Scientist: A tyrosine on a target helix stands out, touched by all three CDR loops of our starting nanobody. The target is a MerR-family transcriptional regulator from Actinomycetes.

Target: MRIGELSARTGASARSIRYYEQQGLLTAVRTSSGQRVFPEAAVERIRLIQRLFDAGLNSKRMYELLPCMTNPDIRTAWLTDRLRDERERMVVQLAQLAHAVSALDQIIEDMTLGDKAQPSAA

Starting nanobody: QVQLVESGGGSVQAGGSLRLSCVASGDISDNYLVGWFRQAPGKEREGVAALFLRTGKTYYADSVKGRFTVSLDNAKNTVYLQMNSLKPEDTALYYCAAVEVGSVGPDGRDSIAYWGQGTQVTVSA

The predicted pose of the binder on its target:
Amino acid sequence: MRIGELSARTGASARSIRYYEQQGLLTAVRTSSGQRVFPEAAVERIRLIQRLFDAGLNSKRMYELLPCMTNPDIRTAWLTDRLRDERERMVVQLAQLAHAVSALDQIIEDMTLGDKAQPSAA
Amino acid sequence: QVQLVESGGGSVQAGGSLRLSCVASGDISDNYLVGWFRQAPGKEREGVAALFLRTGKTYYADSVKGRFTVSLDNAKNTVYLQMNSLKPEDTALYYCAAVEVGSVGPDGRDSIAYWGQGTQVTVSA
Repeated sequence: MRIGELSARTGASARSIRYYEQQGLLTAVRTSSGQRVFPEAAVERIRLIQRLFDAGLNSKRMYELLPCMTNPDIRTAWLTDRLRDERERMVVQLAQLAHAVSALDQIIEDMTLGDKAQPSAA
Repeated sequence: QVQLVESGGGSVQAGGSLRLSCVASGDISDNYLVGWFRQAPGKEREGVAALFLRTGKTYYADSVKGRFTVSLDNAKNTVYLQMNSLKPEDTALYYCAAVEVGSVGPDGRDSIAYWGQGTQVTVSA
């Protein structure tokens, strides 16, 4: 199928599909006129790519994880453990963000009460 | 249109070392993952090590981490697996595989994978 049909079937813009190809996440075949042609299975590949972006993976990390997610013949404990490593990295980031929110909450509280010579929140 | 040929297998005593080679021919670009897999008799095939050609990033199974090293010689289009401190449990038929990242197979589920014929590694106690 051409990029316009693929865009319509996936909800991904043509610009996004070109970006996925540039990042090595999706491969197209070129016609003699230079037009991009995609196999039927590209629909499911784009849906996977969209779900991984929604989960917060960037294109570089997605590139490293895609082979083990899409080929059961190479899917192994060590390749699937890369997904667990990514989850653990996200857990660390979540903890850091939670700490930053708590610090911001304390700043907001101090500013809200600052006109009354508030005790230090230390 | 990628062909892989493994070599360097053989017999060695426990504690010994072997170096496997995987020579790639055909249209192999930097957008490939090259991996080493092994299968012992009566067991499922397992991944051993992998190397992404574009980034140089490497991955290892926990059972071989610290003992095995995967590397690339760009000039020879060859991926090596250096196996040190070999154990009887490492006895297996070792395969090289190349997977084009982002490719979509004719069945629609998988990236296209190319496999070598395998090379036997035997580690005696």

Colleague: That is the target's Tyr63, numbering each chain sequentially rather than by an antibody scheme. All structures and binding effects here are predicted, not measured.

Scientist: The first step makes two binder replacements, Gly102Val and Gly108Met. In CDR3, Gly102 hydrogen-bonds through its backbone to target Thr27, and Gly108 grazes target Ala41. Is this worth synthesizing for tighter binding?

Colleague: No, predicted binding is far worse, with no reliable pose. The loop may need glycine's compactness or flexibility at one or both positions.

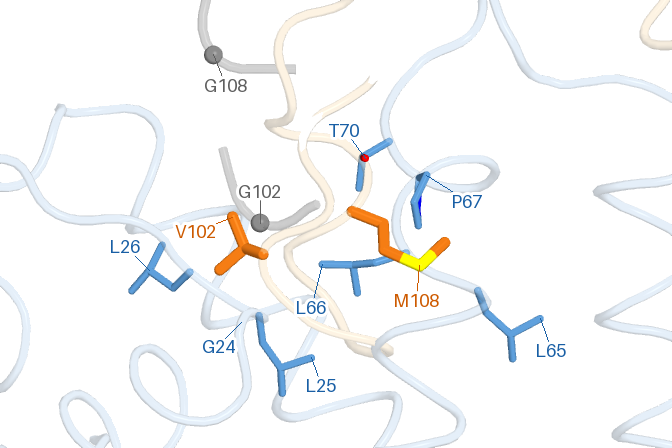
Gly102Val and Gly108Met overlaid on the earlier pose near target Leu26 and Pro67, with old side chains gray, new ones orange and target residues blue. Only one of the repeated predictions is pictured each time, with dashes for its possible hydrogen bonds; only those that persist from model to model count as bonds in the text.

Scientist: Take Arg54Gly, Val101Ala and Ser111Gly. Arg54 in CDR2 hydrogen-bonds to the target's Gln23 backbone and rests on its Tyr63. In CDR3, Val101 touches target Tyr63 and Pro67, and Ser111 bonds to target Thr70 and Asn71. The effect?

Colleague: Negative, by prediction. No convincing complex forms. Trimming three contacting side chains may remove too much at once.

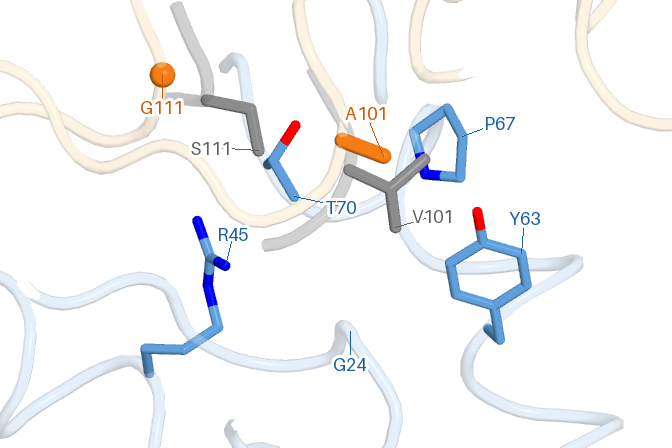
Val101Ala and Ser111Gly near target Tyr63, Pro67 and Thr70.

Scientist: Try Arg54Ser, Val104Leu and Gly108Glu. Val104 nestles against target Pro39, Ala41 and Arg45. If built, would this beat the baseline, our best design so far?

Colleague: It is expected to fall far short, and its placement is uncertain. The larger CDR3 side chains may not fit.

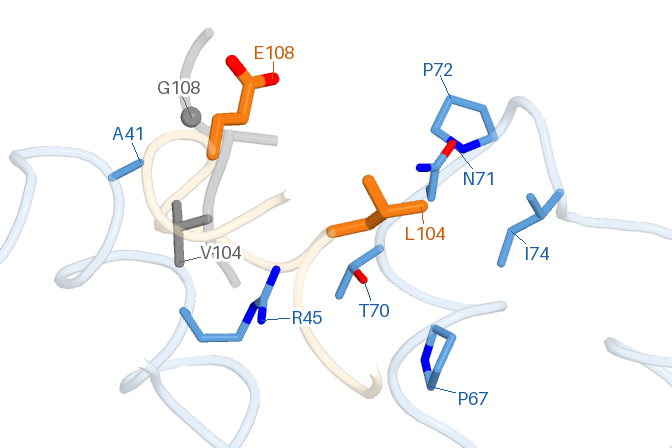
Val104Leu and Gly108Glu overlaid on the earlier pose near target Ala41, Arg45 and Pro67.

Scientist: Does Arg54Ser alone, replacing that partner of target Gln23 and Tyr63, change the association's stability?

Colleague: The modelled association becomes more stable, making this the baseline. Ser54 only brushes target Tyr63, and binder Asp110 leaves target Thr70, so contacts don't explain the gain. It does suggest the previous setback came from CDR3.

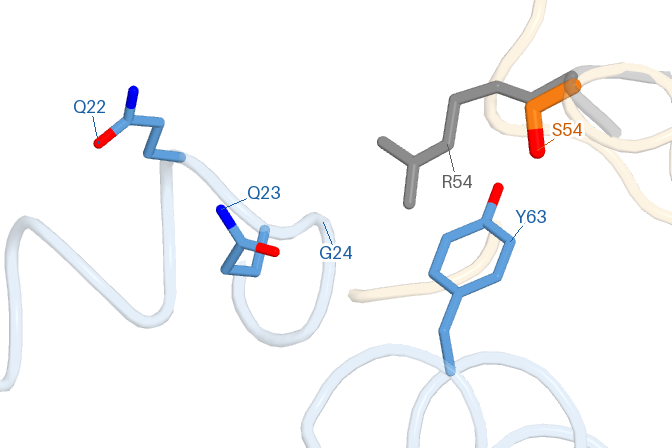
Arg54Ser beside target Gln23 and Tyr63.

Scientist: Now Ser54Lys, Lys57Ser and Ser111Gly. Lys57 in CDR2 forms a salt bridge with target Glu64 but lies near target Arg61 and Arg82. Ser111 now only skims the target. Would these raise or lower binding?

Colleague: Raise it, the predictions say, and all three carry forward. Lys54 lies against target Tyr63, Ser57 hydrogen-bonds to target Glu64, and Gly111's backbone bonds to target Asn71. Binder Thr55 also engages that tyrosine and glutamate, and binder Asp110 regains target Thr70. Less charge repulsion at 57 may help, though no replacement is isolated.

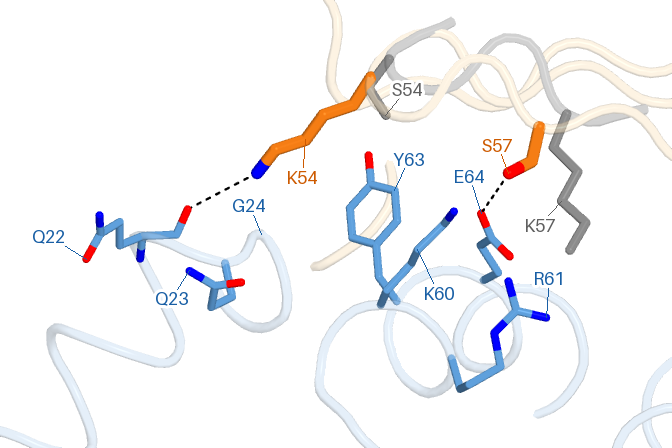
Lys57Ser and Ser54Lys near target Arg61, Tyr63 and Glu64.

Scientist: Consider Gly35Tyr, Phe52Asn and Val104Tyr. Gly35 grazes target Trp78, Phe52 covers target Tyr63, Glu64 and Pro67, and Val104 sits by target Pro39. Worth making?

Colleague: No, computed binding is much weaker, without a dependable pose. Losing a central aromatic ring could hurt, as could crowding from either new tyrosine.

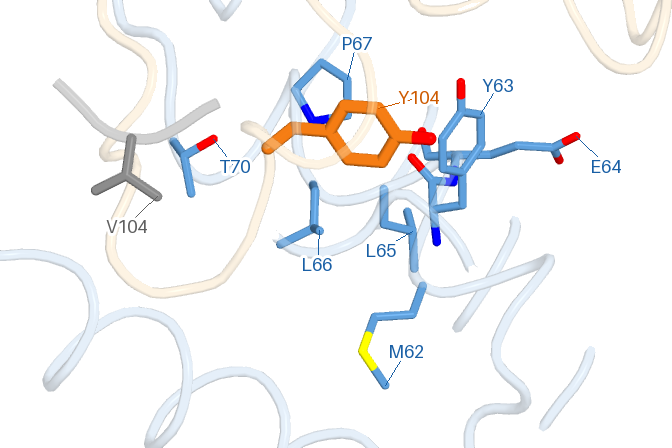
Val104Tyr overlaid on the earlier pose near target Tyr63, Leu66 and Pro67.

Scientist: What is the verdict on Ser29Asn with Ser57Arg? Ser29 in CDR1 has no lasting contact, while Ser57 bonds to target Glu64.

Colleague: Negative, as modelled. Asn29 stays unengaged. Arg57 forms a salt bridge with target Glu64, but binder Thr55 loses its bond there. A long, positive side chain may disturb that arrangement.

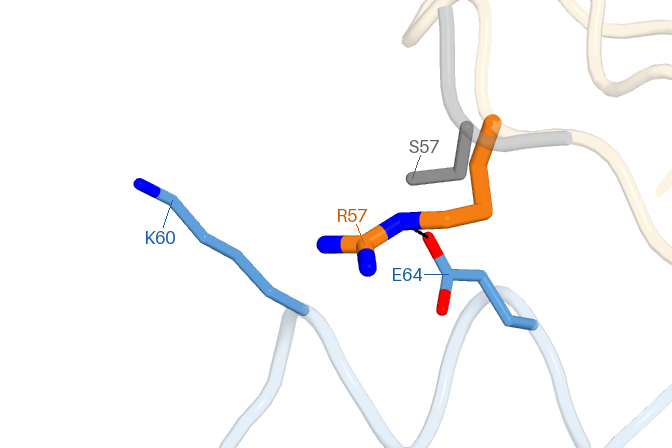
Ser57Arg beside target Lys60 and Glu64.

Scientist: Suppose Ser57Lys, Gly105Ile and Gly108Pro were built. Ser57 has that same bond, and both CDR3 glycines lightly touch target Ala41. Would it beat the baseline?

Colleague: It is predicted to trail badly, with no trustworthy pose. Earlier designs accommodated Lys57, so suspicion falls on branched isoleucine or rigid proline distorting CDR3.

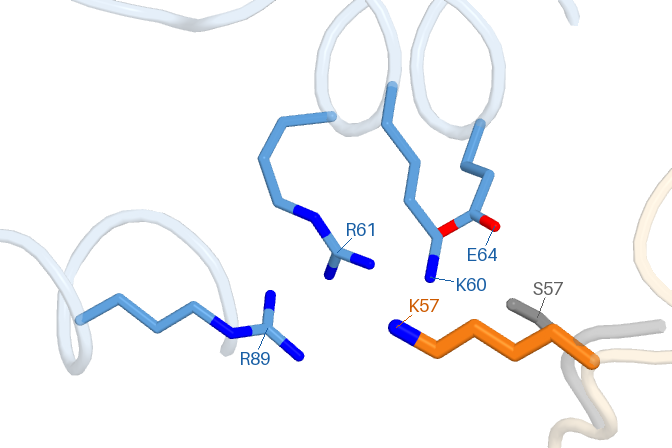
Ser57Lys overlaid on the earlier pose near target Lys60, Arg61 and Glu64.

Scientist: How do Leu33Met and Ser103Ala affect stability? Leu33 in CDR1 rests on target Pro67, and Ser103's backbone bonds to target Arg45.

Colleague: The complex is predicted to be more stable, and both join the baseline. Met33 and Ala103 keep the same contacts, leaving the gain unexplained. Flexible methionine might fit the proline more comfortably.

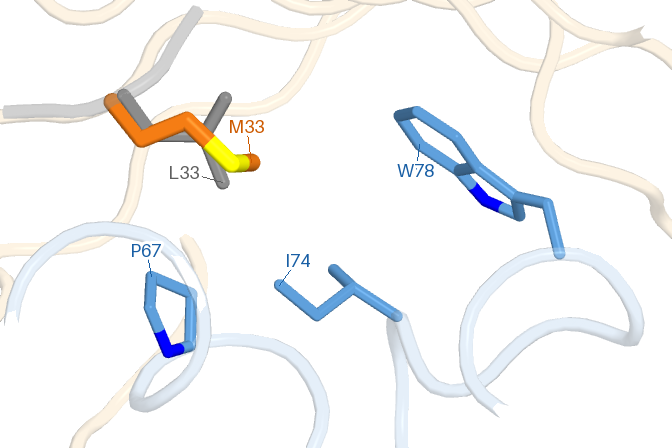
Leu33Met near target Pro67, Ile74 and Trp78.

Scientist: Asn31 in CDR1 hydrogen-bonds to target Tyr63. Would Asn31Met raise or lower binding?

Colleague: Lower it, by prediction. Met31 finds no steady partner. Binder Tyr32 picks up target Tyr63 and Glu64, but binder Met33, Phe37 and Phe52 lose packing against target Pro67, Ile74 and Tyr63, respectively. The asparagine's bond probably helps seat the nanobody.

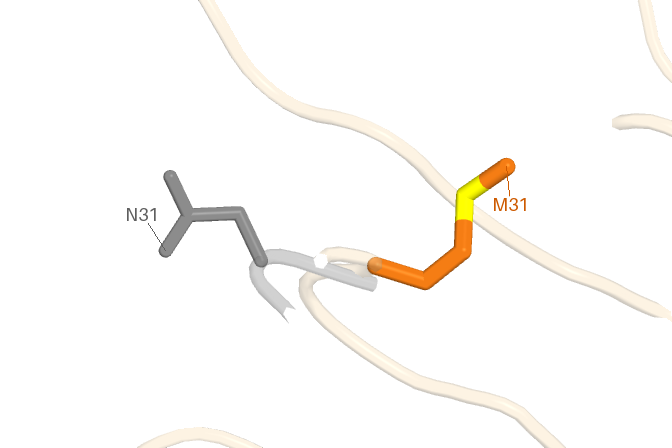
Asn31Met, with the old binder overlaid on the new pose and no target residue near enough to draw.

Scientist: Are Asp30Arg and Gly105Ser worth synthesizing? Asp30 just reaches target Tyr63, and Gly105 just reaches target Pro39.

Colleague: Probably not; predicted binding is about unchanged, so the baseline stays. Arg30 still grazes target Tyr63, and Ser105 skims target Pro39 and Ala41. These edge positions seem to tolerate a charge reversal and a small side chain.

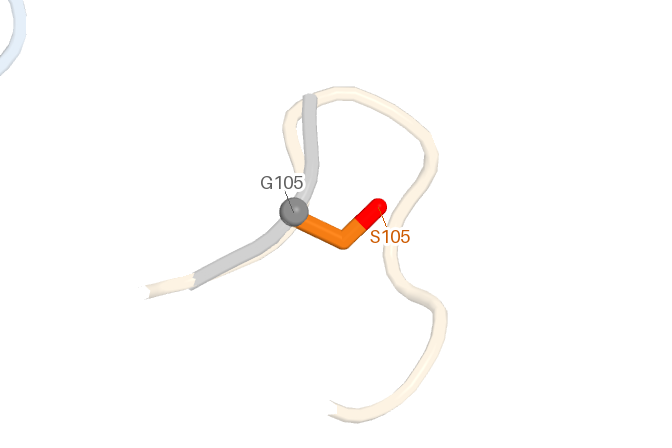
Gly105Ser, with no target residue near enough to draw.

Scientist: And the effect of Gly105Leu with Gly108Ala, at those glycines bordering target Pro39 and Ala41?

Colleague: Strongly negative in the predictions, with no settled pose. Leucine may be too bulky, or position 108 may need a backbone shape that favors glycine.

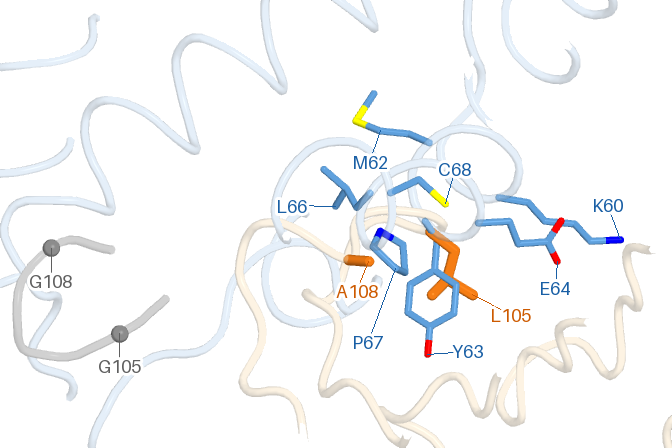
Gly105Leu and Gly108Ala overlaid on the earlier pose near target Tyr63, Leu66 and Pro67.

Scientist: Take Tyr59Leu, Val99Tyr and Gly111Ile. Tyr59 hydrogen-bonds to target Glu64 and leans on its Trp78 and Arg82. Val99 contacts target Pro67, Asn71 and Ile74, while Gly111 now grazes target Thr70 and Asn71. Would this outdo the baseline?

Colleague: It is expected to fall short. Leu59 loses the glutamate, Tyr99 keeps only the isoleucine, and Ile111 has no steady contact. Binder Arg109 gains target Pro72, but binder Gly102 and Ala103 lose backbone bonds to target Arg45, and Gly102 loses one to target Thr27. Added bulk may displace CDR3.

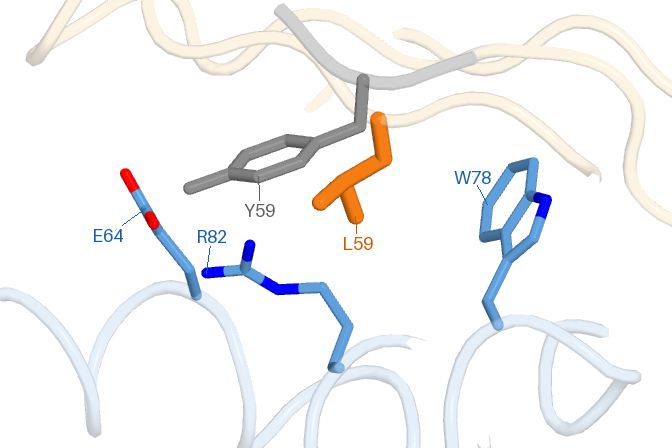
Tyr59Leu near target Glu64, Trp78 and Arg82.

Scientist: Met33 sits against target Pro67. Does Met33Trp alter stability?

Colleague: Yes, the modelled association is far less stable, with no credible pose. A space that accepts leucine or methionine is probably too tight for tryptophan.

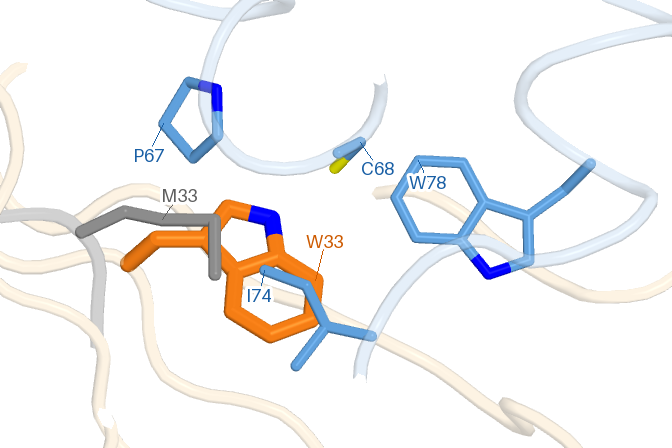
Met33Trp near target Pro67, Ile74 and Trp78.

Scientist: Would Tyr59Met with Gly102Ser raise or lower binding? Tyr59 bonds to target Glu64, and Gly102's backbone to target Thr27 and Arg45.

Colleague: Lower it, according to the predictions. Ser102 adds a bond to target Thr27 and touches target Gly24 and Leu26, but loses the arginine. Met59 keeps target Trp78 and Arg82, yet both it and binder Thr55 lose target Glu64. Like leucine, methionine lacks tyrosine's hydroxyl, which may matter.

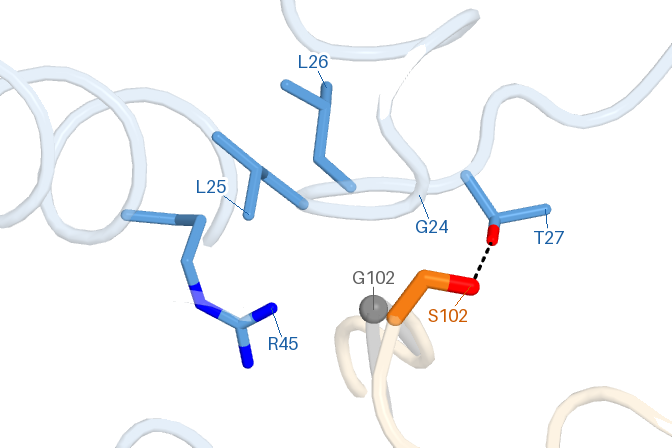
Gly102Ser near target Gly24, Leu26, Thr27 and Arg45.

Scientist: Which design comes out best?

Colleague: The one carrying Leu33Met, Arg54Lys, Lys57Ser, Ser103Ala and Ser111Gly. Its predicted binding is far better than the start's, with moderate confidence in the interface.

Final nanobody: QVQLVESGGGSVQAGGSLRLSCVASGDISDNYMVGWFRQAPGKEREGVAALFLKTGSTYYADSVKGRFTVSLDNAKNTVYLQMNSLKPEDTALYYCAAVEVGAVGPDGRDGIAYWGQGTQVTVSA

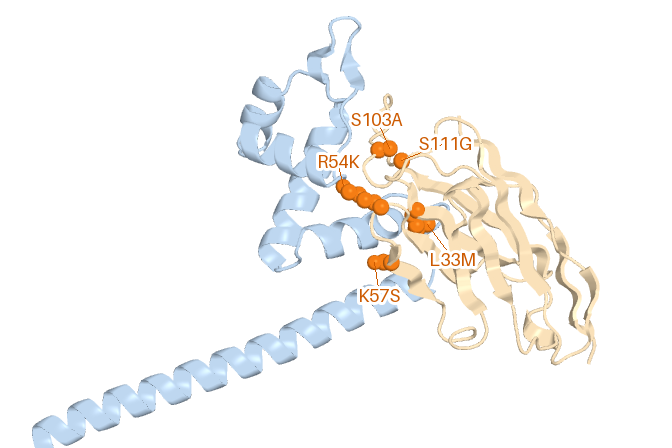
The final complex, with the target pale blue, the binder pale orange and side chains differing from the start as orange spheres.

Scientist: What does this target want from a binder?

Colleague: The predictions favor covering target Tyr63 and Pro67 with binder Phe52, Val101 and a medium hydrophobic side chain at 33, with binder Asn31 bonding to the tyrosine and Lys54 alongside. Target Glu64, flanked by positive residues, appears to suit neutral hydroxyls from binder Thr55, Ser57 and Tyr59, the last also reaching target Trp78.

In CDR3, the favored design bonds to target Thr27 and Arg45 through the backbone of Gly102 and Ala103, with compact valines at 99 and 104. The predictions argue against binder tryptophan at 33 or methionine at 31. From combined replacements, they also caution against a positive charge at 57, losing Tyr59, enlarging Gly108 or adding bulk at 105.